# A nanobody against a Campylobacter response regulator

## How the starting design sits

We start with a 125-residue nanobody, set against a response regulator from Campylobacter.

Target sequence: MSNNILKNDLKIMLIEPNASSAEVEKALLEHISDVGHVLVQKNPLGALNLLRLSNSFSMIIAEINMPKINGFDFIKNLEKNDLLGIPVILMSADESLKDRAIEIGAFGFLQKPIYFADLKAMVEQAASMIL

Starting nanobody: QVQLQESGGGLVQAGGSLRLSCAASGHTSRIYATGWFRQAPGKEREFVGAIHFVSDYTSYADSVKDRFTISRDNAKNTVYLEMNNLKPEDTAVYYCAARGIGYGSGRDPDNYAYWGQGTQVTVSS

Predicted structure:
């Protein structure tokens, strides 16, 4: 029972300031059968506030290139606030950021444009870690 | 729980090579990276290198870059450290460590939850 991925139970926080990208990314995520809810945040500060109030999210998927607080800063803020146990997947069109993302503790890295098969595999890998 | 067992240590002459193995058992699906660390007598434990399972990304300490290579045999749940052109300053106890979900640098031993017992590598002049 506990080692099966619960159908439609994954709650994903998507941090993506670009509205068009967020719409596409959310739609792709919602086509993954185990995903029950995708909460979009344009602002990483808003995302951090929600995470401090609730630890119900299965994983976080975040764009790196964000003004003021980028995806790297976001991960450091999670560590600083002891928001442990939530895998973070970073996204960027700039693949040269992959090594840095992994080195600071991201669970994985997705290069934009995001393909469904890559996203599905990443989400499923991350989900297996939280059970 | 995850259990890690190092093997392959020993005595080798300077310029020689060794391959260390880190075999993982138990709840291995909860590991997403394996790191190698070493500790010489009287010194602090230092990072040697790491491999990240999702991306197959490898990283190395500057002191061993181009001489050491980390690889993984996914089917055997085993990570390898191939050490070439060994020098007396490489003499240390070598540990493998594994990390699950967490944040922070993979170079920091405090971010690794599971540790092997260590294997001695001695490089003679």
């Amino acid at each position: 029972m506990s080692n099966n991925i619960l159908k439609n139970d994954l709650k994903i926080m998507l941090i993506e300031p670009n509205a068009s990208s967020a719409e596409v990314e959310k739609a792709l995520l919602e086509h993954i059968s185990d995903v029950g809810h995708v909460l979009v945040q344009k602002n990483p500060l808003g995302a951090l506030n929600l995470l401090r109030l609730s630890n119900s999210f299965s994983m976080i998927i975040a764009e790196i290139n964000m003004p003021k607080i980028n995806g790297f800063d976001f991960i450091k803020n999670l560590e600083k606030n002891d928001l442990l146990g939530i895998p973070v997947i970073l996204m960027s069109a700039d693949e040269s950021l992959k090594d840095r993302a992994i080195e600071i503790g991201a669970f994985g890295f997705l290069q934009k444009p995001i393909y469904f098969a890559d996203l599905k595999a990443m989400v499923e890998q991350a989900a297996s870690m939280i059970l | 729980q995850v259990q890690l067992q190092e093997s392959g240590g020993g005595l080798v002459q300077a310029g020689g090579s060794l391959r260390l193995s880190c075999a993982a058992s138990g709840h291995t699906s909860r590991i997403y990276a394996t790191g190698w660390f070493r500790q010489a007598p009287g010194k602090e434990r230092e990072f040697v290198g790491a491999i990240h399972f999702v991306s197959d990304y490898t990283s190395y300490a500057d002191s061993v870059k181009d001489r050491f290579t980390i690889s993984r045999d996914n089917a055997k749940n085993t990570v390898y450290l191939e050490m070439n052109n060994l020098k007396p300053e490489d003499t240390a106890v070598y540990y493998c460590a594994a990390r699950g979900i967490g944040y922070g640098s993979g170079r920091d031993p405090d971010n690794y939850a599971y540790w092997g017992q260590g294997t001695q590598v001695t490089v003679s002049s």

Every structure and binding outcome here is a computed estimate, and none has been measured. Numbering runs sequentially along each chain, without an antibody numbering scheme.

All three binding loops take part. In CDR1, Tyr32 lies against the target's Phe107 and Met129. CDR2 uses His52, Ser55 and Tyr57 to cover the helix carrying target Ile102 and Glu103, while its Val54 meets target Phe107 and Met122. CDR3 sets Tyr103 into a largely hydrophobic patch, and its Gly104 and Gly106 form backbone hydrogen bonds with target Ile104 and Glu103.

We compare each candidate with the parent sequence, meaning the best design so far.

## The hydrophobic surfaces under CDR3 and CDR1

We begin with Y103L in CDR3. The tyrosine rests among the target's Ile75, Leu78, Glu79, Leu84 and Val88, and hydrogen-bonds to the backbone of target Leu83 and Ile86. So here's the deal with this variant: it is predicted to bind worse. Leucine still reaches target Ile75, Leu78 and Leu84, but gives up the other contacts. In this setting, the smaller side chain apparently gains nothing to offset them. The parent sequence stands.

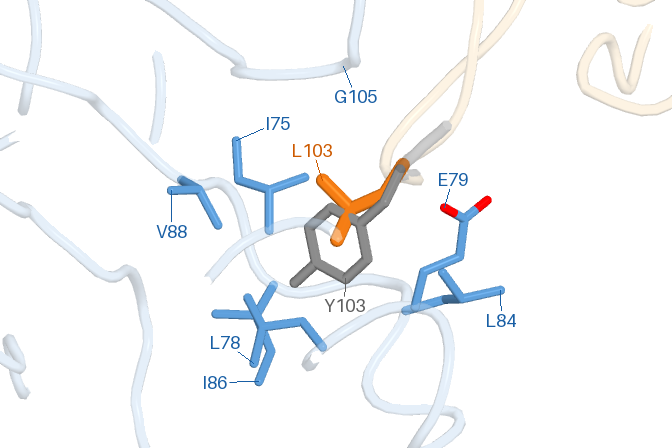
Y103L near target Ile75, Leu78, Leu84 and Val88, with the old side chain gray, the new one orange and target residues blue. The close-ups each come from a single predicted structure, whose polar contacts are dashed; the text goes by what most predictions agree on, which may be fewer bonds.

Y32L makes the same swap in CDR1, where the tyrosine lies against target Phe107 and Met129. Its predicted affinity, set against the parent sequence, comes out ahead. Leucine keeps both partners. They are nonpolar, and the tyrosine had no hydrogen bond to the target, so a compact hydrocarbon may simply fit better. We carry Y32L forward.

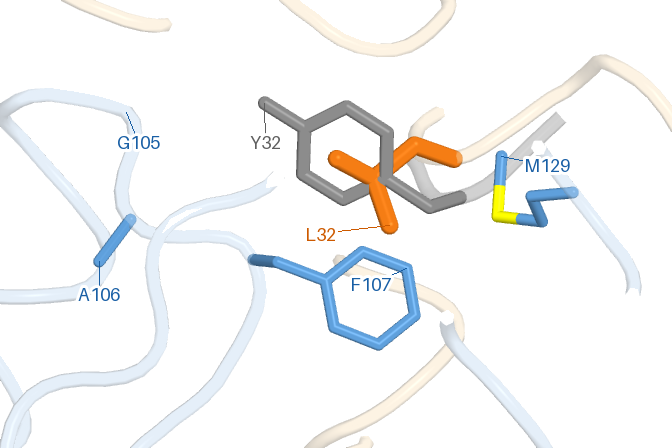
Y32L near target Phe107 and Met129.

## Around the target's Ile102 and Glu103

G106M changes the CDR3 glycine whose backbone bonds to target Glu103. Bearing this mutation, the nanobody is predicted to bind more strongly. Yet the methionine only grazes Glu103 in this model, and the backbone bond is absent, so the contacts don't explain the gain. Met106 joins the parent sequence.

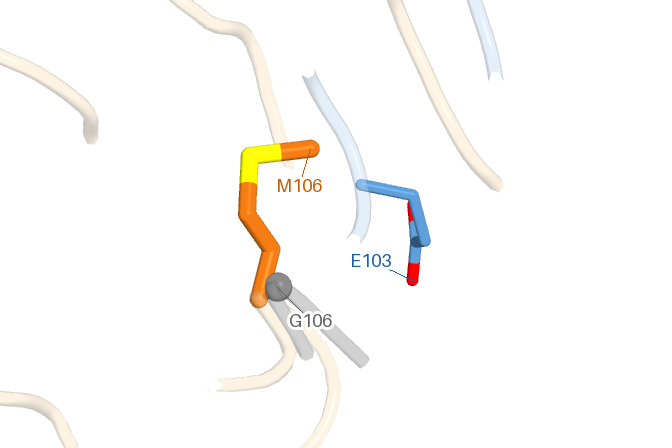
G106M near target Glu103.

Over in CDR2, S55N replaces a serine that sits against target Ile102. Once it is introduced, we have a weaker predicted binder. The asparagine meets target Lys98 instead. Elsewhere, the binder's Met106 settles against target Glu103, while its Arg30 loses a hydrogen bond to the backbone of target Leu131. Perhaps the larger polar group fits poorly beside the isoleucine. We keep serine.

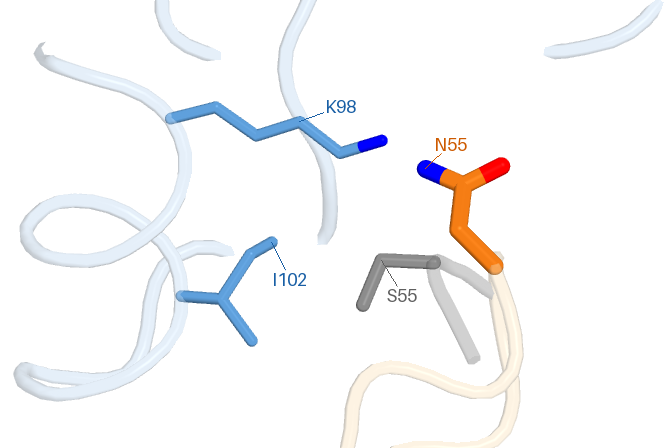
S55N near target Lys98 and Ile102.

Further along CDR2 comes S59T, at a serine with only a glancing contact to target Glu103. In silico, this mutation should not appreciably alter affinity. Threonine does hydrogen-bond to the glutamate, but such a bond may do little more than replace one with water. Serine stays.

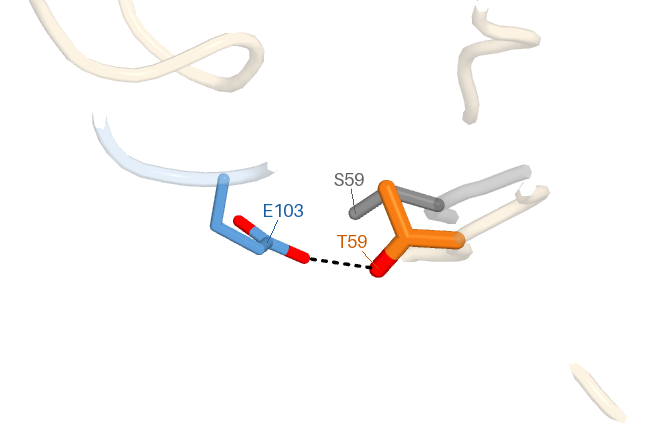
S59T near target Glu103.

## The CDR3 patch and its neighbor

Y103F removes just the hydroxyl from the binder's Tyr103, which sits in the patch around target Leu78 and Leu84 and bonds to the backbone of target Leu83 and Ile86. Here's the deal with phenylalanine: the prediction is worse binding. The ring keeps most of its neighbors and adds target Gly105, but the hydrogen bonds disappear. That suggests the hydroxyl helps anchor an aromatic ring here. We retain tyrosine.

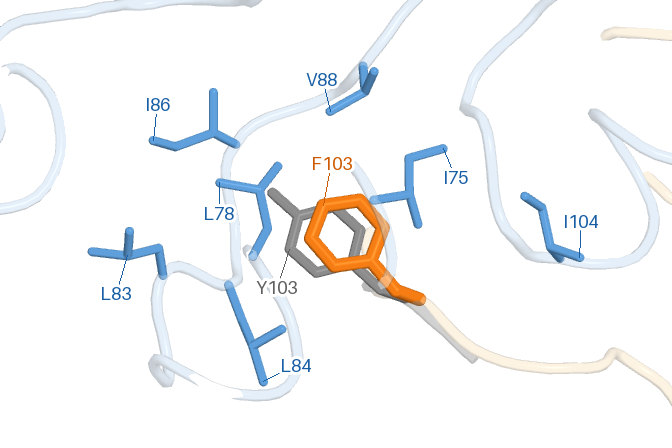
Y103F near target Ile75, Leu78, Leu83, Leu84, Ile86 and Val88.

Next door, G102R replaces a binder glycine that just brushes target Gly105. The computed affinity comes out ahead of the parent sequence. Arginine makes the same faint contact, while the binder's Met106 now lies against target Glu103. The benefit may be indirect, since replacing glycine restricts the shapes a loop can take. We adopt Arg102.

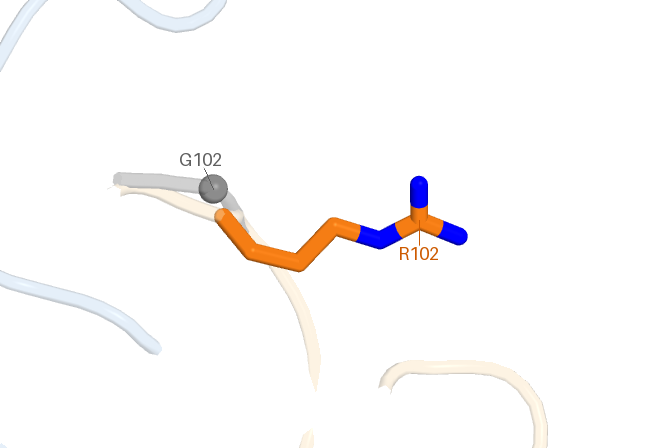
G102R, with no target residue close enough to be drawn.

## The CDR1 edge

R30K swaps one positive side chain for another, at a CDR1 arginine that by now only skims target Met129. With lysine there, the nanobody is expected to bind with about the same strength. The contact stays marginal, so the target probably has little way to tell them apart. The parent sequence keeps arginine.

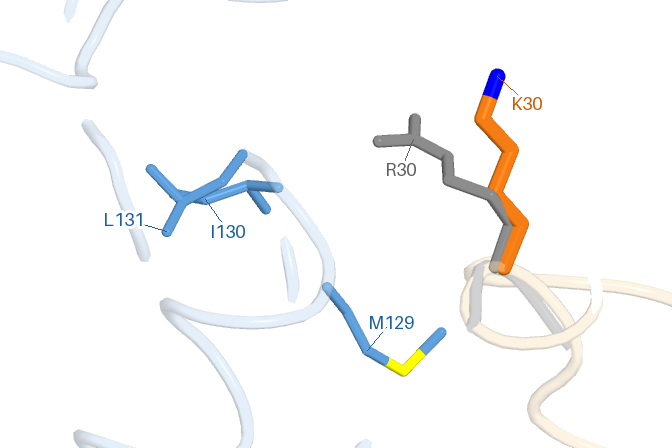
R30K near target Met129, Ile130 and Leu131.

## Along CDR3

G104S adds a small side chain to the binder glycine whose backbone pairs with target Ile104. Once it is in place, the design becomes a weaker binder in the prediction. That pairing survives, but the binder's Met106 loses its contact with target Ile102 and its backbone bond to target Glu103. Glycine may permit a bend that positions the residues after it, and we keep it.

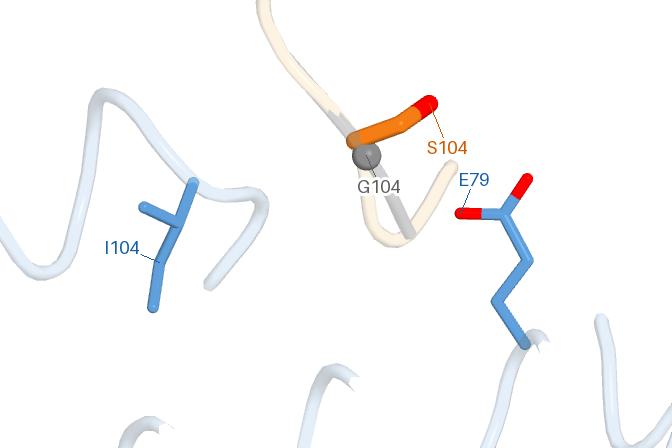
G104S near target Glu79 and Ile104.

Near the start of the loop, R99N replaces an arginine that lightly touches target Gly105. In silico, this should lower affinity, and by a large margin. Asparagine makes no consistent contact with the target, but losing so faint a touch hardly explains the drop. The arginine might support the shape of CDR3. It stays.

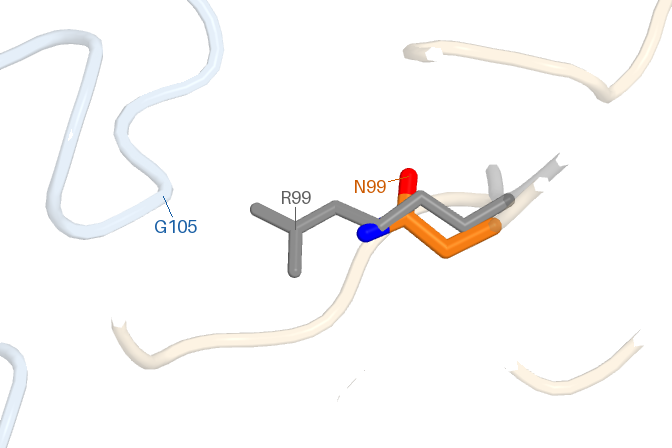
R99N near target Gly105.

With M106S we shorten the binder's methionine, which now lies across target Ile102 and Glu103 and bonds to the latter's backbone. The deal with this variant is that it is predicted to bind worse. Serine keeps the backbone bond and adds a hydrogen bond to Glu103, but the packing goes, as does a bond from the binder's His52 to the backbone of target Phe107. Covering this surface seems to matter more than adding a polar contact. We keep methionine.

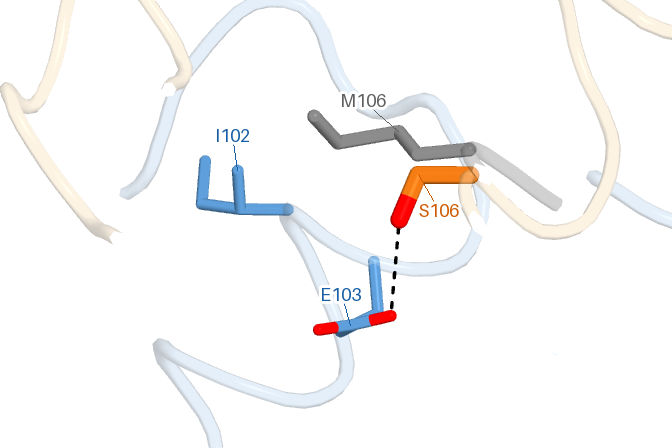
M106S near target Ile102 and Glu103.

Now we try Y103L again, in a parent sequence that has acquired Leu32, Arg102 and Met106. The tyrosine occupies its usual patch and bonds to the backbone of target Ile86. This time the predicted affinity comes out about even. Leucine contacts target Ile75, Leu78, Leu84 and Val88, and forms a backbone-to-backbone bond with Leu84. The binder also gains contacts from Val54 to target Gln125, Ser59 to target Glu103, and Ile101 to target Phe107. These plausibly offset the missing hydroxyl, so the cost of a mutation can depend on its surroundings. With no clear gain, tyrosine remains.

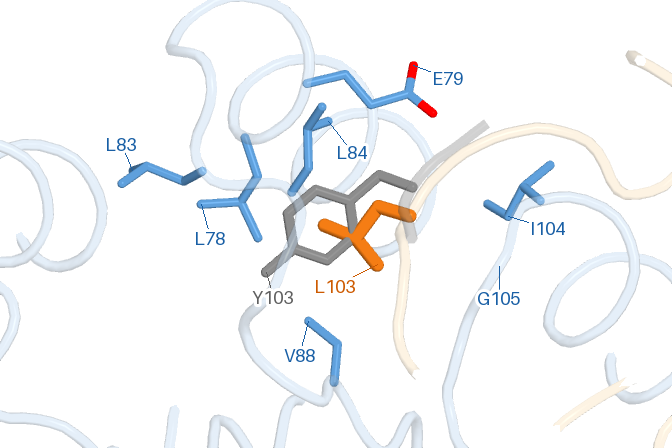
Y103L near target Leu78, Glu79, Leu83, Leu84 and Val88.

M106H puts a polar ring in place of the binder methionine covering target Ile102 and Glu103. Bearing histidine, the nanobody is predicted to bind with essentially unchanged strength. The ring covers both residues and hydrogen-bonds to their backbone, but the binder's Arg107 loses its salt bridge to target Glu103. Those changes may cancel. Taken with serine and glycine, this suggests that the position favors bulk. Methionine stays.

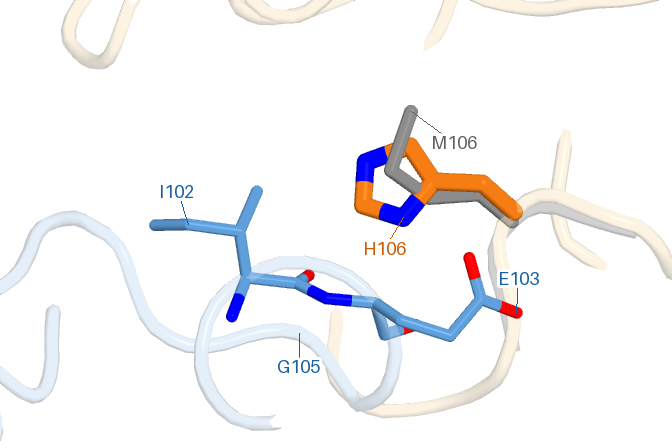
M106H near target Ile102 and Glu103.

## CDR1 beside the target's Met129

S29L enlarges a CDR1 serine that only grazes target Met129. Once it is introduced, the modelled binder is neither tighter nor weaker. Leucine remains on the fringe, although the binder's His52 gains a bond to the backbone of target Ala106. A hydrophobic group presumably helps little unless it gets buried. We leave serine in place.

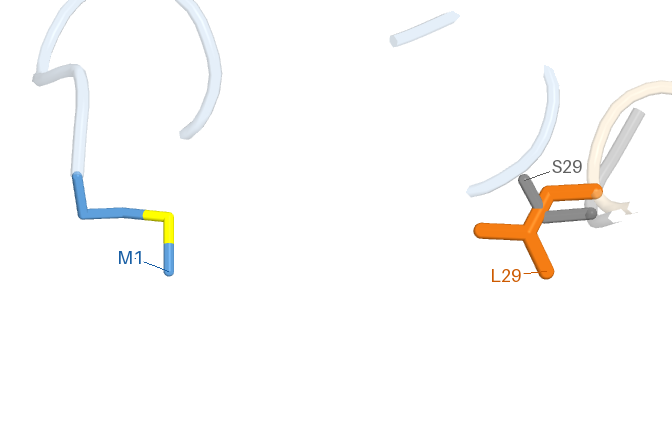
S29L near target Met1.

I31M changes another CDR1 residue in faint contact with target Met129. In silico, it should leave affinity about where it is. Methionine engages the target no more than isoleucine does, which fits a position outside the core of the interface. We keep isoleucine.

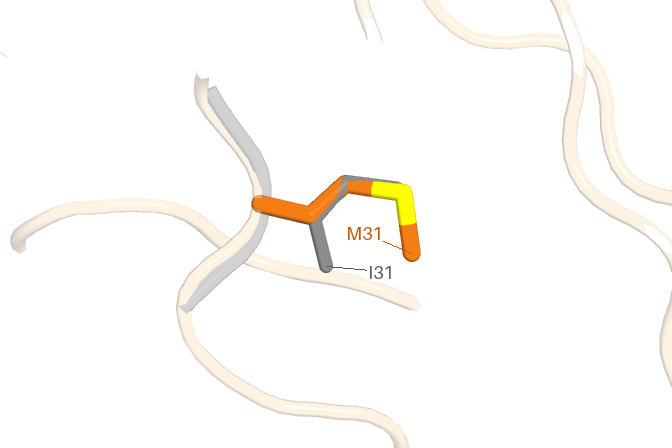
I31M, with no target residue close enough to be drawn.

## Across CDR1 and CDR3

This candidate combines R30K + T34M + Y103L + S105G. In the parent sequence, Arg30 brushes target Met129, Thr34 has no regular target contact, Tyr103 fills its patch and bonds to the backbone of target Ile86, and Ser105 hydrogen-bonds to target Glu103. So here's the deal with the combination: it is predicted to bind better.

Neither Lys30 nor Met34 makes lasting contact with the target. Leu103 sits against target Ile75, Leu78, Glu79 and Leu84, pairing with the backbone of Leu84, and the binder's new Gly105 only skims the surface. Its Ile101 shifts from target Gly85 and Pro87 to Phe107, Arg102 reaches target Leu84, and Ser59 bonds to target Glu103, while Gly104 loses its backbone bond to target Ile104. CDR3 appears to have reseated, but we cannot credit any single mutation. All four go forward.

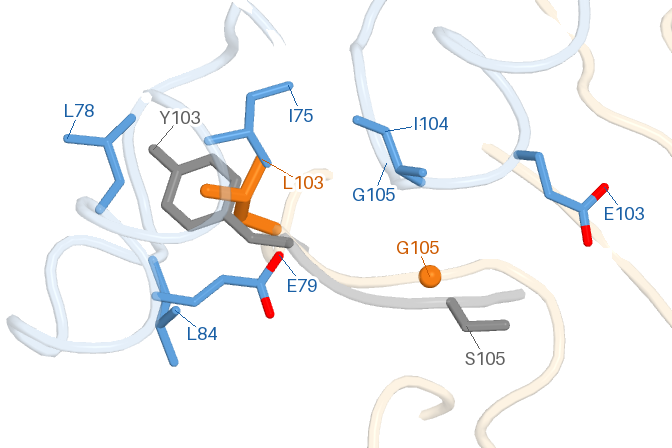
Y103L + S105G near target Ile75, Leu78, Glu79, Leu84, Glu103 and Ile104.

G105N then alters that new binder glycine, which lightly touches target Glu103, Ile104 and Gly105. Its predicted affinity comes out behind the parent sequence. Asparagine makes only faint contact itself. The binder's Leu103 gains target Val88 but loses Ile75 and Glu79, its Val54 loses target Met122, and its Ile101 regains target Pro87. The added side chain may nudge the loop out of its seat, so we keep glycine.

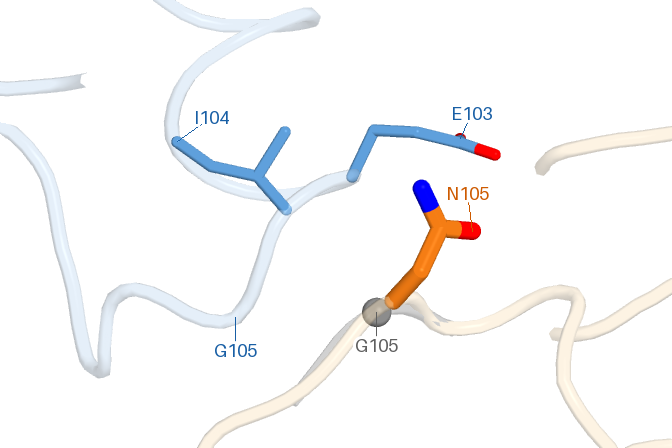
G105N near target Glu103, Ile104 and Gly105.

## The whole complex

The best design carries R30K + Y32L + T34M + G102R + Y103L + S105G + G106M. It is predicted to bind far better than the starting nanobody, and its interface is modelled with confidence.

Final nanobody: QVQLQESGGGLVQAGGSLRLSCAASGHTSKILAMGWFRQAPGKEREFVGAIHFVSDYTSYADSVKDRFTISRDNAKNTVYLEMNNLKPEDTAVYYCAARGIRLGGMRDPDNYAYWGQGTQVTVSS

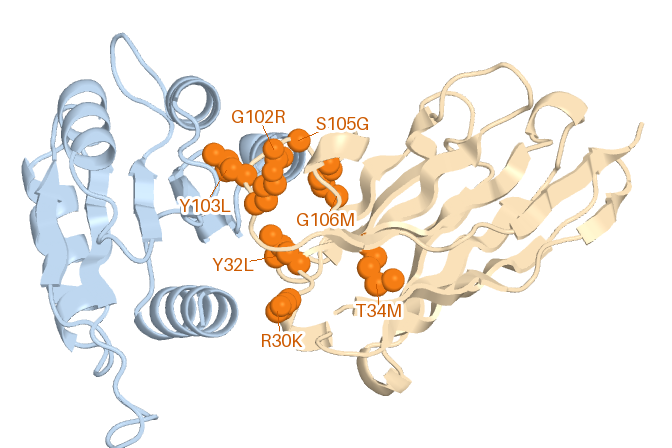
The final complex, with the target pale blue, the binder pale orange and the side chains that differ from the start as orange spheres.

## What this target wants from a binder

The predictions favor nonpolar cover for the target's Phe107 and Met129, supplied by the binder's Leu32 and Ile101, with Val54 spanning target Phe107 and Met122. The patch around target Ile75, Leu78 and Leu84 suits a hydrophobic residue at binder position 103 that also hydrogen-bonds to the target's backbone. Tyrosine does this through its hydroxyl, and leucine can through its own backbone in a suitable loop.

Around target Ile102 and Glu103, the models favor a bulky side chain such as methionine or histidine at binder position 106, and a small serine at 55. The binder's His52 and Tyr57 add cover, while its Tyr57, Ser59 and Arg107 give the glutamate polar partners. Within CDR3, the predictions favor arginine at 99 and 102 and glycine at 104 and 105, probably for the sake of loop shape.

On the binder, they argue against phenylalanine at 103, serine at 104 or 106, and asparagine at 55, 105 and especially 99. Single swaps at positions 29 to 31 bring no clear predicted gain, and neither does an extra hydrogen bond on its own.